The problem at this site is how to cover exposed hydrocarbon without mishandling the charges next to it. The target is an HPt domain-containing protein from Gemmobacter (the sequence may be just one domain), and its surface mixes greasy side chains with arginine, lysine and histidine. All the structures here are computed, and every verdict on binding comes from a prediction about the interface, never a measurement.

The target sequence is: MQFNTLPPEALAPIRDRFLVALRDRESRVQHAVATASTGEPAVLLDDIHKIRGVAPMLGMARLGALAADAEDRLEAWLNASFAPPRMPDDLQSCLRALHHAMREALD

The starting minibinder, 86 residues long, is: SEAEELLRRMLAVLRRVVEIYSRMVRDEELLRIMDEVERAAERDDVEGAVRAARELKRRVPDSHSGSLLRFIAEEVALEVEEQAAQ

The two are predicted to dock like this:
């Protein structure tokens, strides 16, 4: 069952509120990219999780897909027994891509 | 007012999302809780509307399929609280 049968105009107030929240989340993702670190990992994971779950339903399919990739890679890194202190390059790349898509949605 | 119209639009979206989700997961209690949100909002029962909207959120797992419902339910609760504070 898909929510894409709702007219886009009906979702506009929900999309507006998602974008307000997205601006705050964008600053935390930007910081993670800039420092190659998670800061507070649970907060960053929650930010990415919420983008992954909501963005596709609001017509932001690419943003949602990038959030899904970032969440999976971040969880894998944080749960690894031998996680290096430095963020892996592939995770940094997917967070940069996610951050760029967030900025595009906010423009 | 524009504020009342915003809340009506958000409630209409929430209702439709709850209907779709409740059918998908076969949980008709979500519809009863949605009725409570609407009744409380109609009577300007701020505490009741917020409580019911957050009950919707608590009943829906924090999963990908439930994420939109959970998001809208919380935004409805926040909007109800914000309008009451003005």

It meets the target mainly through its first and fourth helices. Every change is in the binder, and each round is compared with the baseline, the best design so far.

Round 1 combines Val17Asn with Leu68Val, and the pair is predicted to diminish binding severely. In the baseline both residues touch target Phe3, and Leu68 also reaches target Met57. The variant has no reliable pose, so its contacts are unknown, but making one side chain polar and shortening the other plausibly undermines this greasy patch.

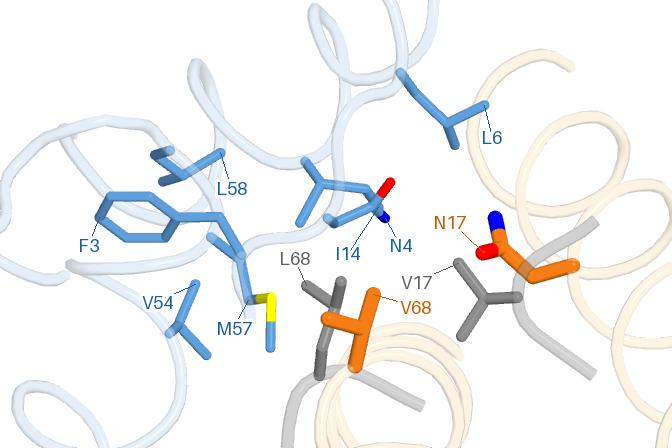
Leu68Val and Val17Asn near target Phe3, Leu6 and Met57, with old side chains gray, new ones orange and target residues blue. These views use one predicted model apiece and draw its polar contacts as dashes; the text counts only contacts that most of the models share.

With Met10Phe and Val17Glu in round 2, the design is far less likely to bind, by the model. Met10 has been lying against target Ile14 and Arg17, and Val17 against target Phe3. Again the binder cannot be placed with confidence. A rigid ring replacing flexible methionine could be responsible, as could a charge beside phenylalanine.

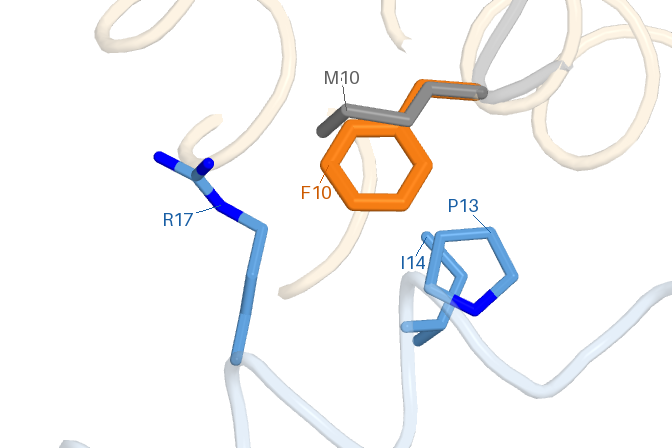
Met10Phe, with the variant overlaid on the earlier pose, near target Pro13, Ile14 and Arg17.

Round 3 brings Ile20Arg and Glu79Leu, and ranks lower. Position 20 trades target Phe3 for target Gln2, while leucine at 79 only grazes target Arg17, where glutamate forms a salt bridge. Losing a nonpolar contact and a charge pair probably outweighs the added contact between binder Met10 and target Pro13.

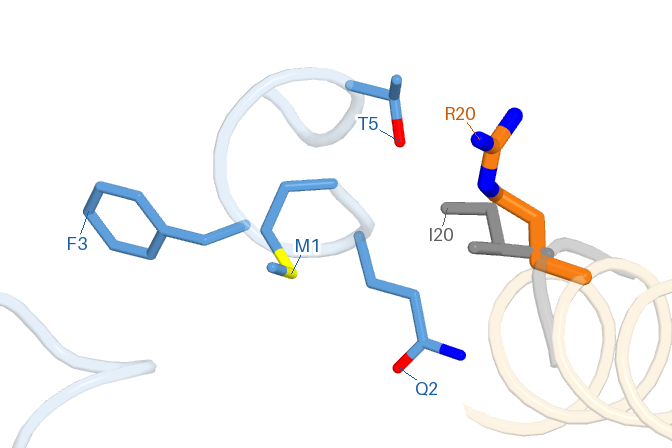
Ile20Arg near target Met1, Gln2, Phe3 and Thr5.

In round 4, Glu47Pro and Leu68Phe are predicted to boost binding. Phenylalanine keeps leucine's contacts with target Phe3 and Met57 and extends to Ile14, Val54 and Leu58. Binder Leu6 and Tyr21 also pick up target Pro13 and Met1, respectively. Position 47 has no consistent contact before or after, so fuller coverage by the ring is the likelier explanation, though the proline is not tested alone. Both changes enter the baseline.

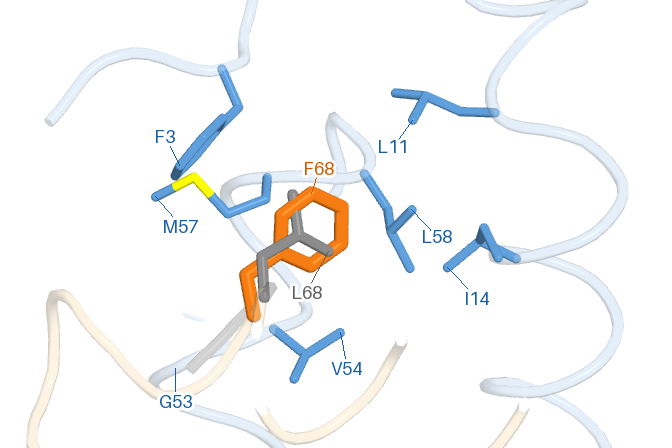
Leu68Phe among target Phe3, Ile14, Val54, Met57 and Leu58.

The round 5 variant, Arg9Tyr with Ser63Val, is predicted to bind more weakly. Arg9 lies along target Pro13 and hydrogen bonds to the backbone of target Glu9, whereas tyrosine loses that bond and scarcely meets the proline. Position 63 goes from brushing target His49 to no regular contact. Binder Phe68 also loses target Ile14, so the cost may extend beyond the changed positions.

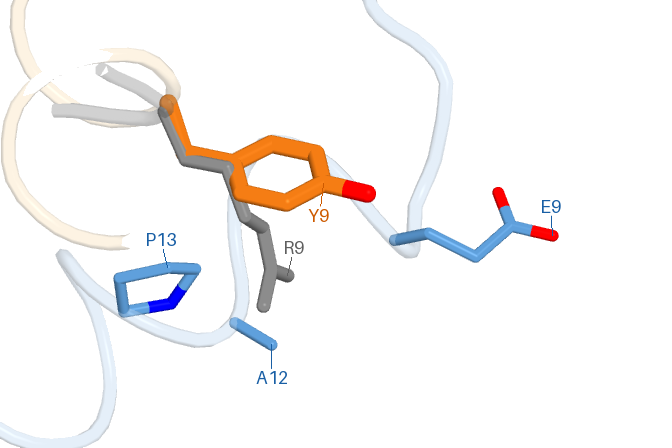
Arg9Tyr beside target Glu9, Ala12 and Pro13.

Met10Ile and Ser63Thr, in round 6, are predicted to be damaging. Isoleucine touches target Ile14 and Arg17 just as methionine does. Threonine gives up serine's faint contact with target His49, and binder Leu6 leaves target Pro13. These small differences do not clearly explain the result.

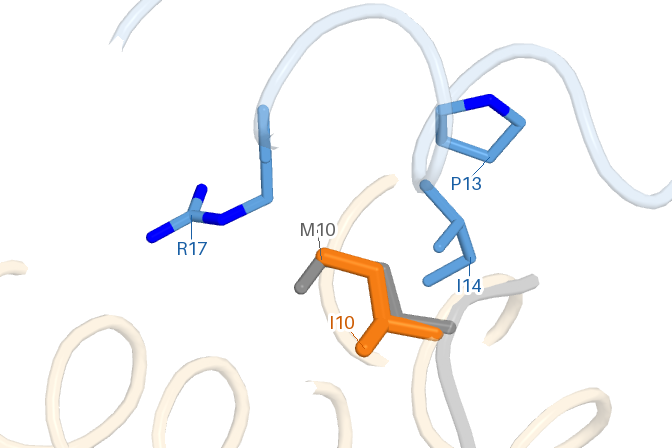
Met10Ile against target Pro13, Ile14 and Arg17.

Round 7 pairs Asp62Asn with Phe68Asn and ranks below the baseline. The pose shifts, and position 62 loses its hydrogen bonds to target His49. Asn68 bonds to the backbone of target Asn4 but retains only Met57 from the ring's nonpolar partners. A small amide seems a poor substitute on so much hydrocarbon.

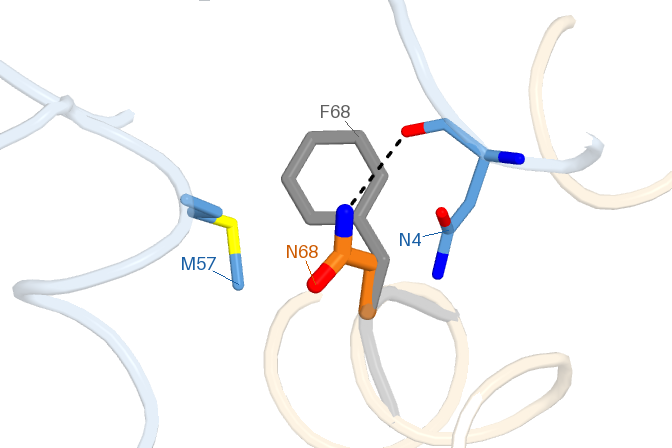
Phe68Asn near target Asn4 and Met57, with the old binder overlaid on the new pose.

Leu6Phe and Phe68Tyr make the round 8 design less likely to bind, by the model. Phe6 keeps target Pro13 and adds Arg17, but Tyr68 loses target Phe3 and Ile14 while holding Val54, Met57 and Leu58. The hydroxyl, which is costly to bury without a partner, may keep the ring from settling as it does in the baseline.

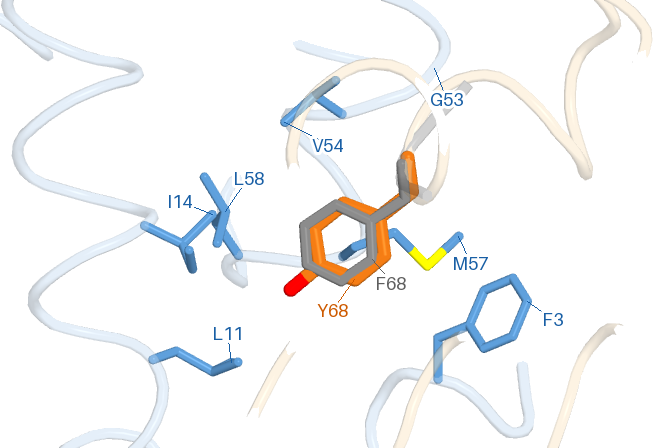
Phe68Tyr among target Phe3, Ile14, Val54, Met57 and Leu58.

For round 9 the changes are Val13Trp and Phe68Leu, and the design ranks far lower. Valine touches target Ile14, while tryptophan adds target Leu6, Ala10 and Leu11, with a hydrogen bond to the Ala10 backbone. Meanwhile Leu68 holds only target Met57, and binder Met10 loses target Ile14. The new contacts apparently do not replace the old ones, and the bulky indole may itself disturb the fit.

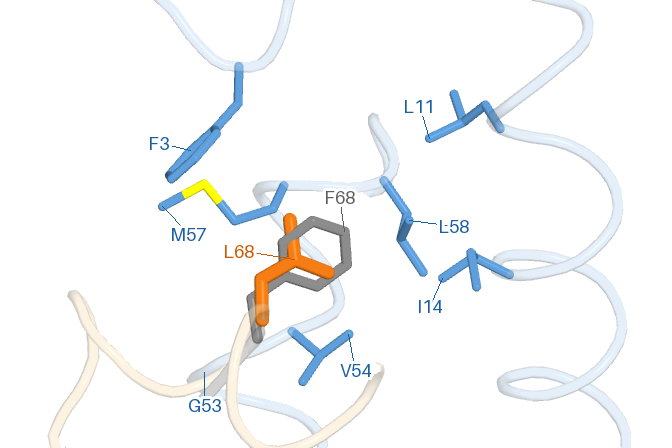
Phe68Leu with target Phe3, Ile14, Val54, Met57 and Leu58.

Round 10 introduces Asp62Ser and Glu82Tyr, which are predicted to be tolerated, with no real gain, so the baseline stays. Serine keeps the backbone hydrogen bond to target His49. It loses aspartate's other bond to that residue, but also removes a negative charge near target Asp46, and these effects may cancel. Tyr82 gives up a salt bridge to target Arg17, perhaps affordable because binder Glu75 and Glu79 already pair with it.

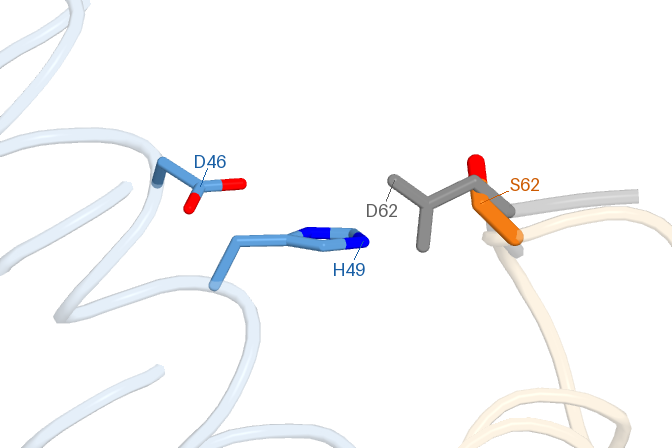
Asp62Ser next to target Asp46 and His49.

Asp62Arg with Phe71Leu, in round 11, is predicted to bind much more weakly. The baseline's Phe71 spans target Ile14, Arg17, Phe18 and Val54, and Asp62 bonds to target His49. No trustworthy pose emerges for the variant. Leucine may cover too little of that surface, and arginine may be unwelcome near the target's basic residues.

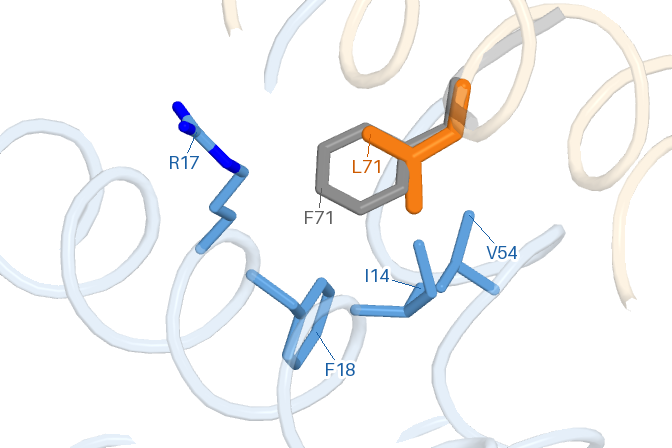
Phe71Leu near target Ile14, Arg17, Phe18 and Val54.

In round 12, His64Val and Ser67Gln rank higher. Serine touches only target Gly53, while the longer glutamine also lies against His49 and Lys50. Valine still rests on target Arg52, without histidine's hydrogen bond, and binder Asp62 keeps only its backbone bond to target His49. Broader packing plausibly outweighs the lost bonds, which on an exposed surface compete with water anyway. The two changes share the credit and are carried forward.

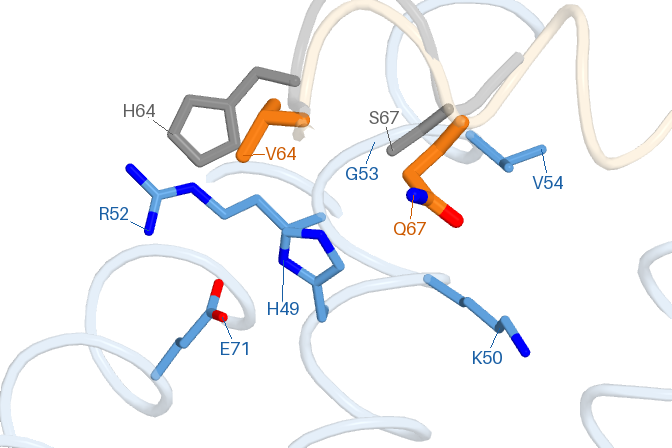
Ser67Gln and His64Val near target His49, Lys50, Arg52 and Gly53.

Round 13, Arg16Ala plus Gln67Asp, is predicted to diminish binding. Alanine still touches target Leu6 but cannot keep arginine's hydrogen bond to target Thr5. Aspartate bonds to target His49 and stays on Gly53, yet no longer reaches Lys50. Shortening either side chain could account for the decline.

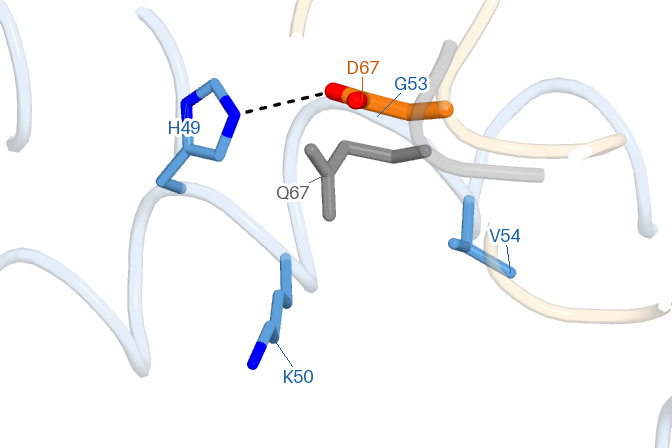
Gln67Asp beside target His49, Lys50 and Gly53.

Val17Met and Glu79Arg leave the round 14 design much less likely to bind, by the model. Valine by now only grazes target Leu6, and methionine packs against both that residue and target Met1. Arg79, however, loses the salt bridge and all steady contact with target Arg17, from which binder Met10 also separates. Reversing the charge opposite an arginine is the more obvious suspect.

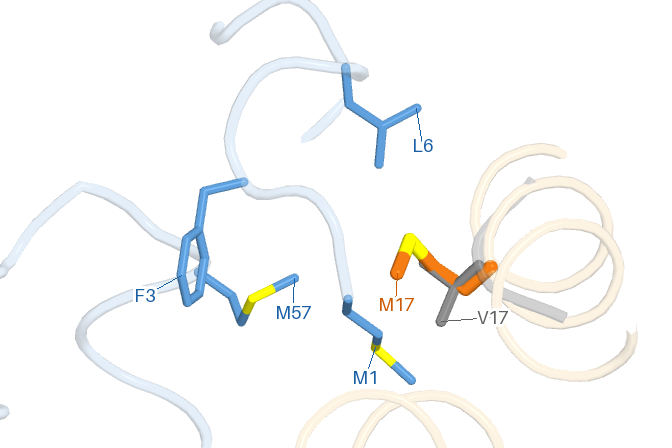
Val17Met near target Met1, Phe3, Leu6 and Met57.

With Met24Phe and Glu79Asp, round 15 ranks about level, and the baseline is retained. Phenylalanine touches target Met1 as methionine does. Aspartate loses glutamate's packing against target Arg17 but preserves the salt bridge, suggesting that charge matters more than length at 79.

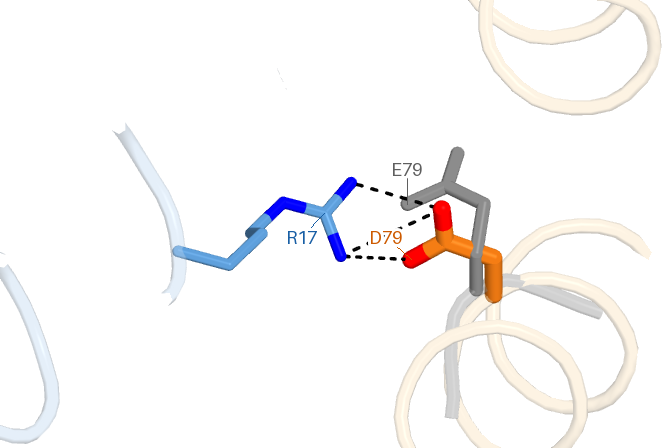
Glu79Asp facing target Arg17.

The round 16 changes, Ile20Met and Gln67Lys, are predicted to be highly damaging. Methionine keeps target Gln2 and adds Phe3. Lysine keeps target His49 and Gly53 but loses Lys50, while binder Asp62 loses its backbone bond to target His49 and binder Val64 leaves target Arg52. Repulsion from this basic stretch could be loosening the whole edge of the interface.

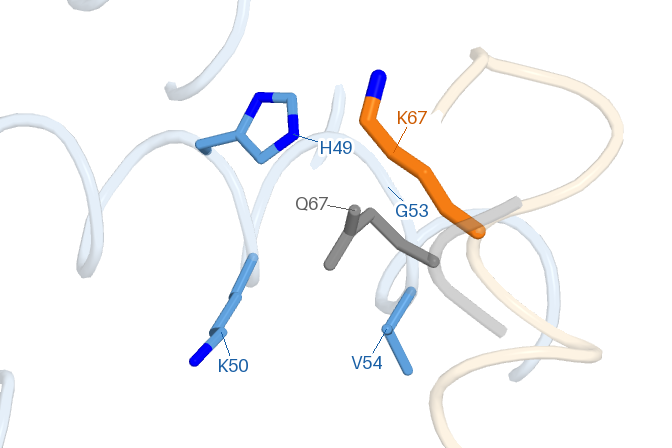
Gln67Lys near target His49, Lys50 and Gly53.

Round 17 combines Arg9Val and Phe68Asp, and predicted binding falls steeply. The model finds no dependable arrangement for the complex. Valine cannot supply arginine's hydrogen bond to the target Glu9 backbone, and aspartate would put a charge where the ring meets target Ile14, Val54, Met57 and Leu58. Stripping water from a carboxylate there should be expensive.

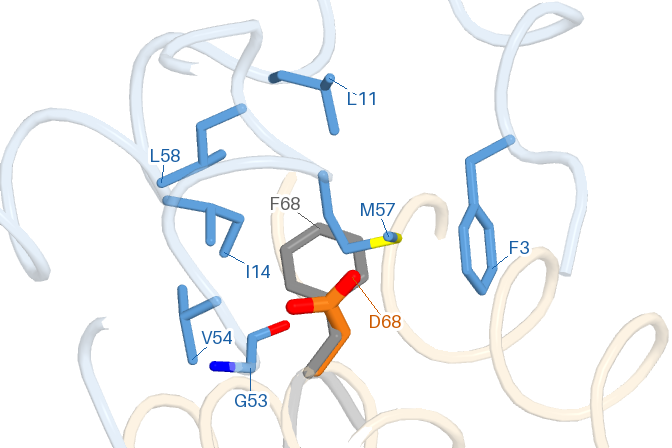
Phe68Asp, with the variant overlaid on the earlier pose, among target Ile14, Val54, Met57 and Leu58.

Phe71Met and Glu79Ala in round 18 give a design predicted to bind more weakly. Methionine reaches the same target residues as phenylalanine, namely Ile14, Arg17, Phe18 and Val54, while alanine loses the salt bridge and hardly touches Arg17. The missing charge is the clearer loss, although a flexible chain may also pack less well than a ring.

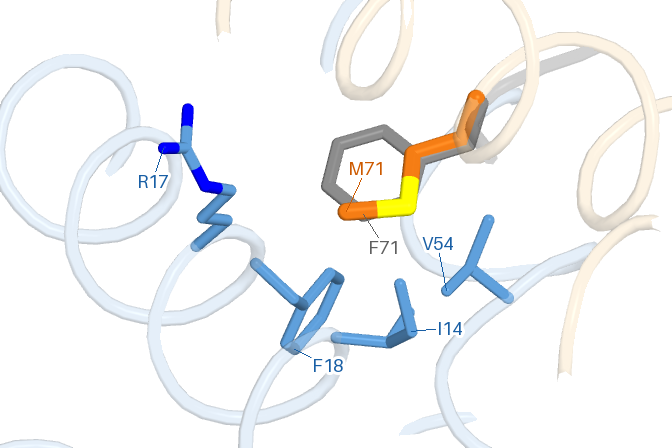
Phe71Met against target Ile14, Arg17, Phe18 and Val54.

In round 19, Val64Pro with Phe68Leu ranks lower. Proline keeps target Arg52 and adds His49. Leucine touches target Phe3 and Met57 but gives up Ile14, Val54 and Leu58, again suggesting that it is too small for this patch.

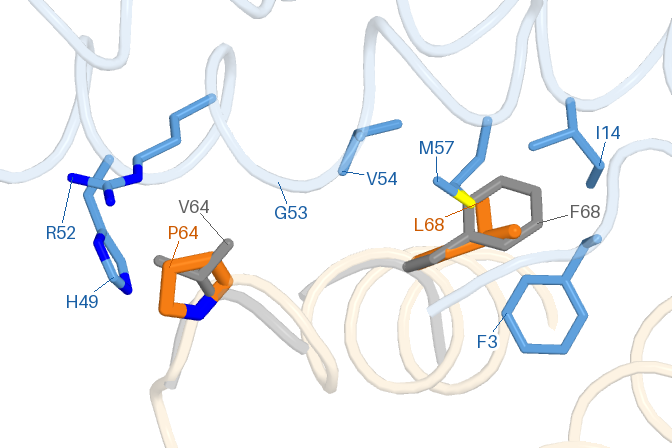
Phe68Leu and Val64Pro near target Phe3, His49, Arg52, Val54 and Met57.

The best design overall is the one from round 12, carrying Glu47Pro, His64Val, Ser67Gln and Leu68Phe. It ranks far above the starting design, and its predicted interface is confident.

Its sequence is: SEAEELLRRMLAVLRRVVEIYSRMVRDEELLRIMDEVERAAERDDVPGAVRAARELKRRVPDSVSGQFLRFIAEEVALEVEEQAAQ

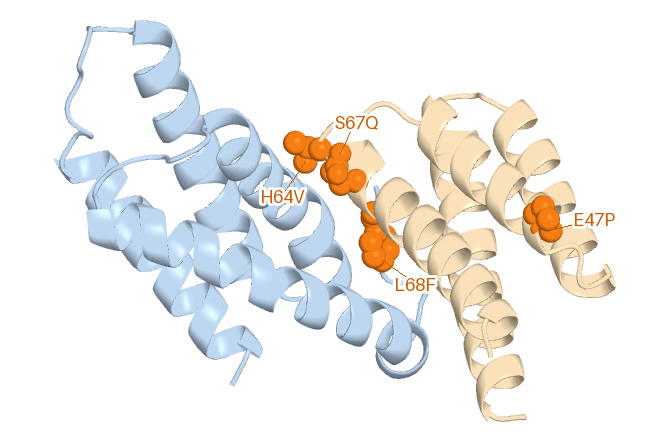
The whole final complex, with the target pale blue, the binder pale orange and the side chains that differ from the start as orange spheres.

Since the changes come in pairs, the lessons for single positions are inferences. The predictions favor a nonpolar core in which binder Phe68 and Phe71, supported by Met10, Val13 and Ile72, cover target Ile14, Phe18, Val54, Met57 and Leu58. Position 68 has the most evidence, as every variant with a smaller, polar or charged residue there, or even tyrosine, ranks below its baseline.

Around that core, the predictions favor an acid at binder 79, either glutamate or aspartate, joining Glu75 against target Arg17. They favor a long, neutral glutamine at 67 along target His49, Lys50 and Gly53, together with valine at 64 against target Arg52. On the first helix, the preferred designs keep Arg9 and Arg16, which hydrogen bond to the target's Glu9 backbone and Thr5, respectively. Binder positions 24, 62 and 82 appear to allow some latitude. What to avoid, by the model, is shrinking the core rings, putting polar groups at 68, and placing positive charge at 62, 67 or 79, opposite the target's own basic residues.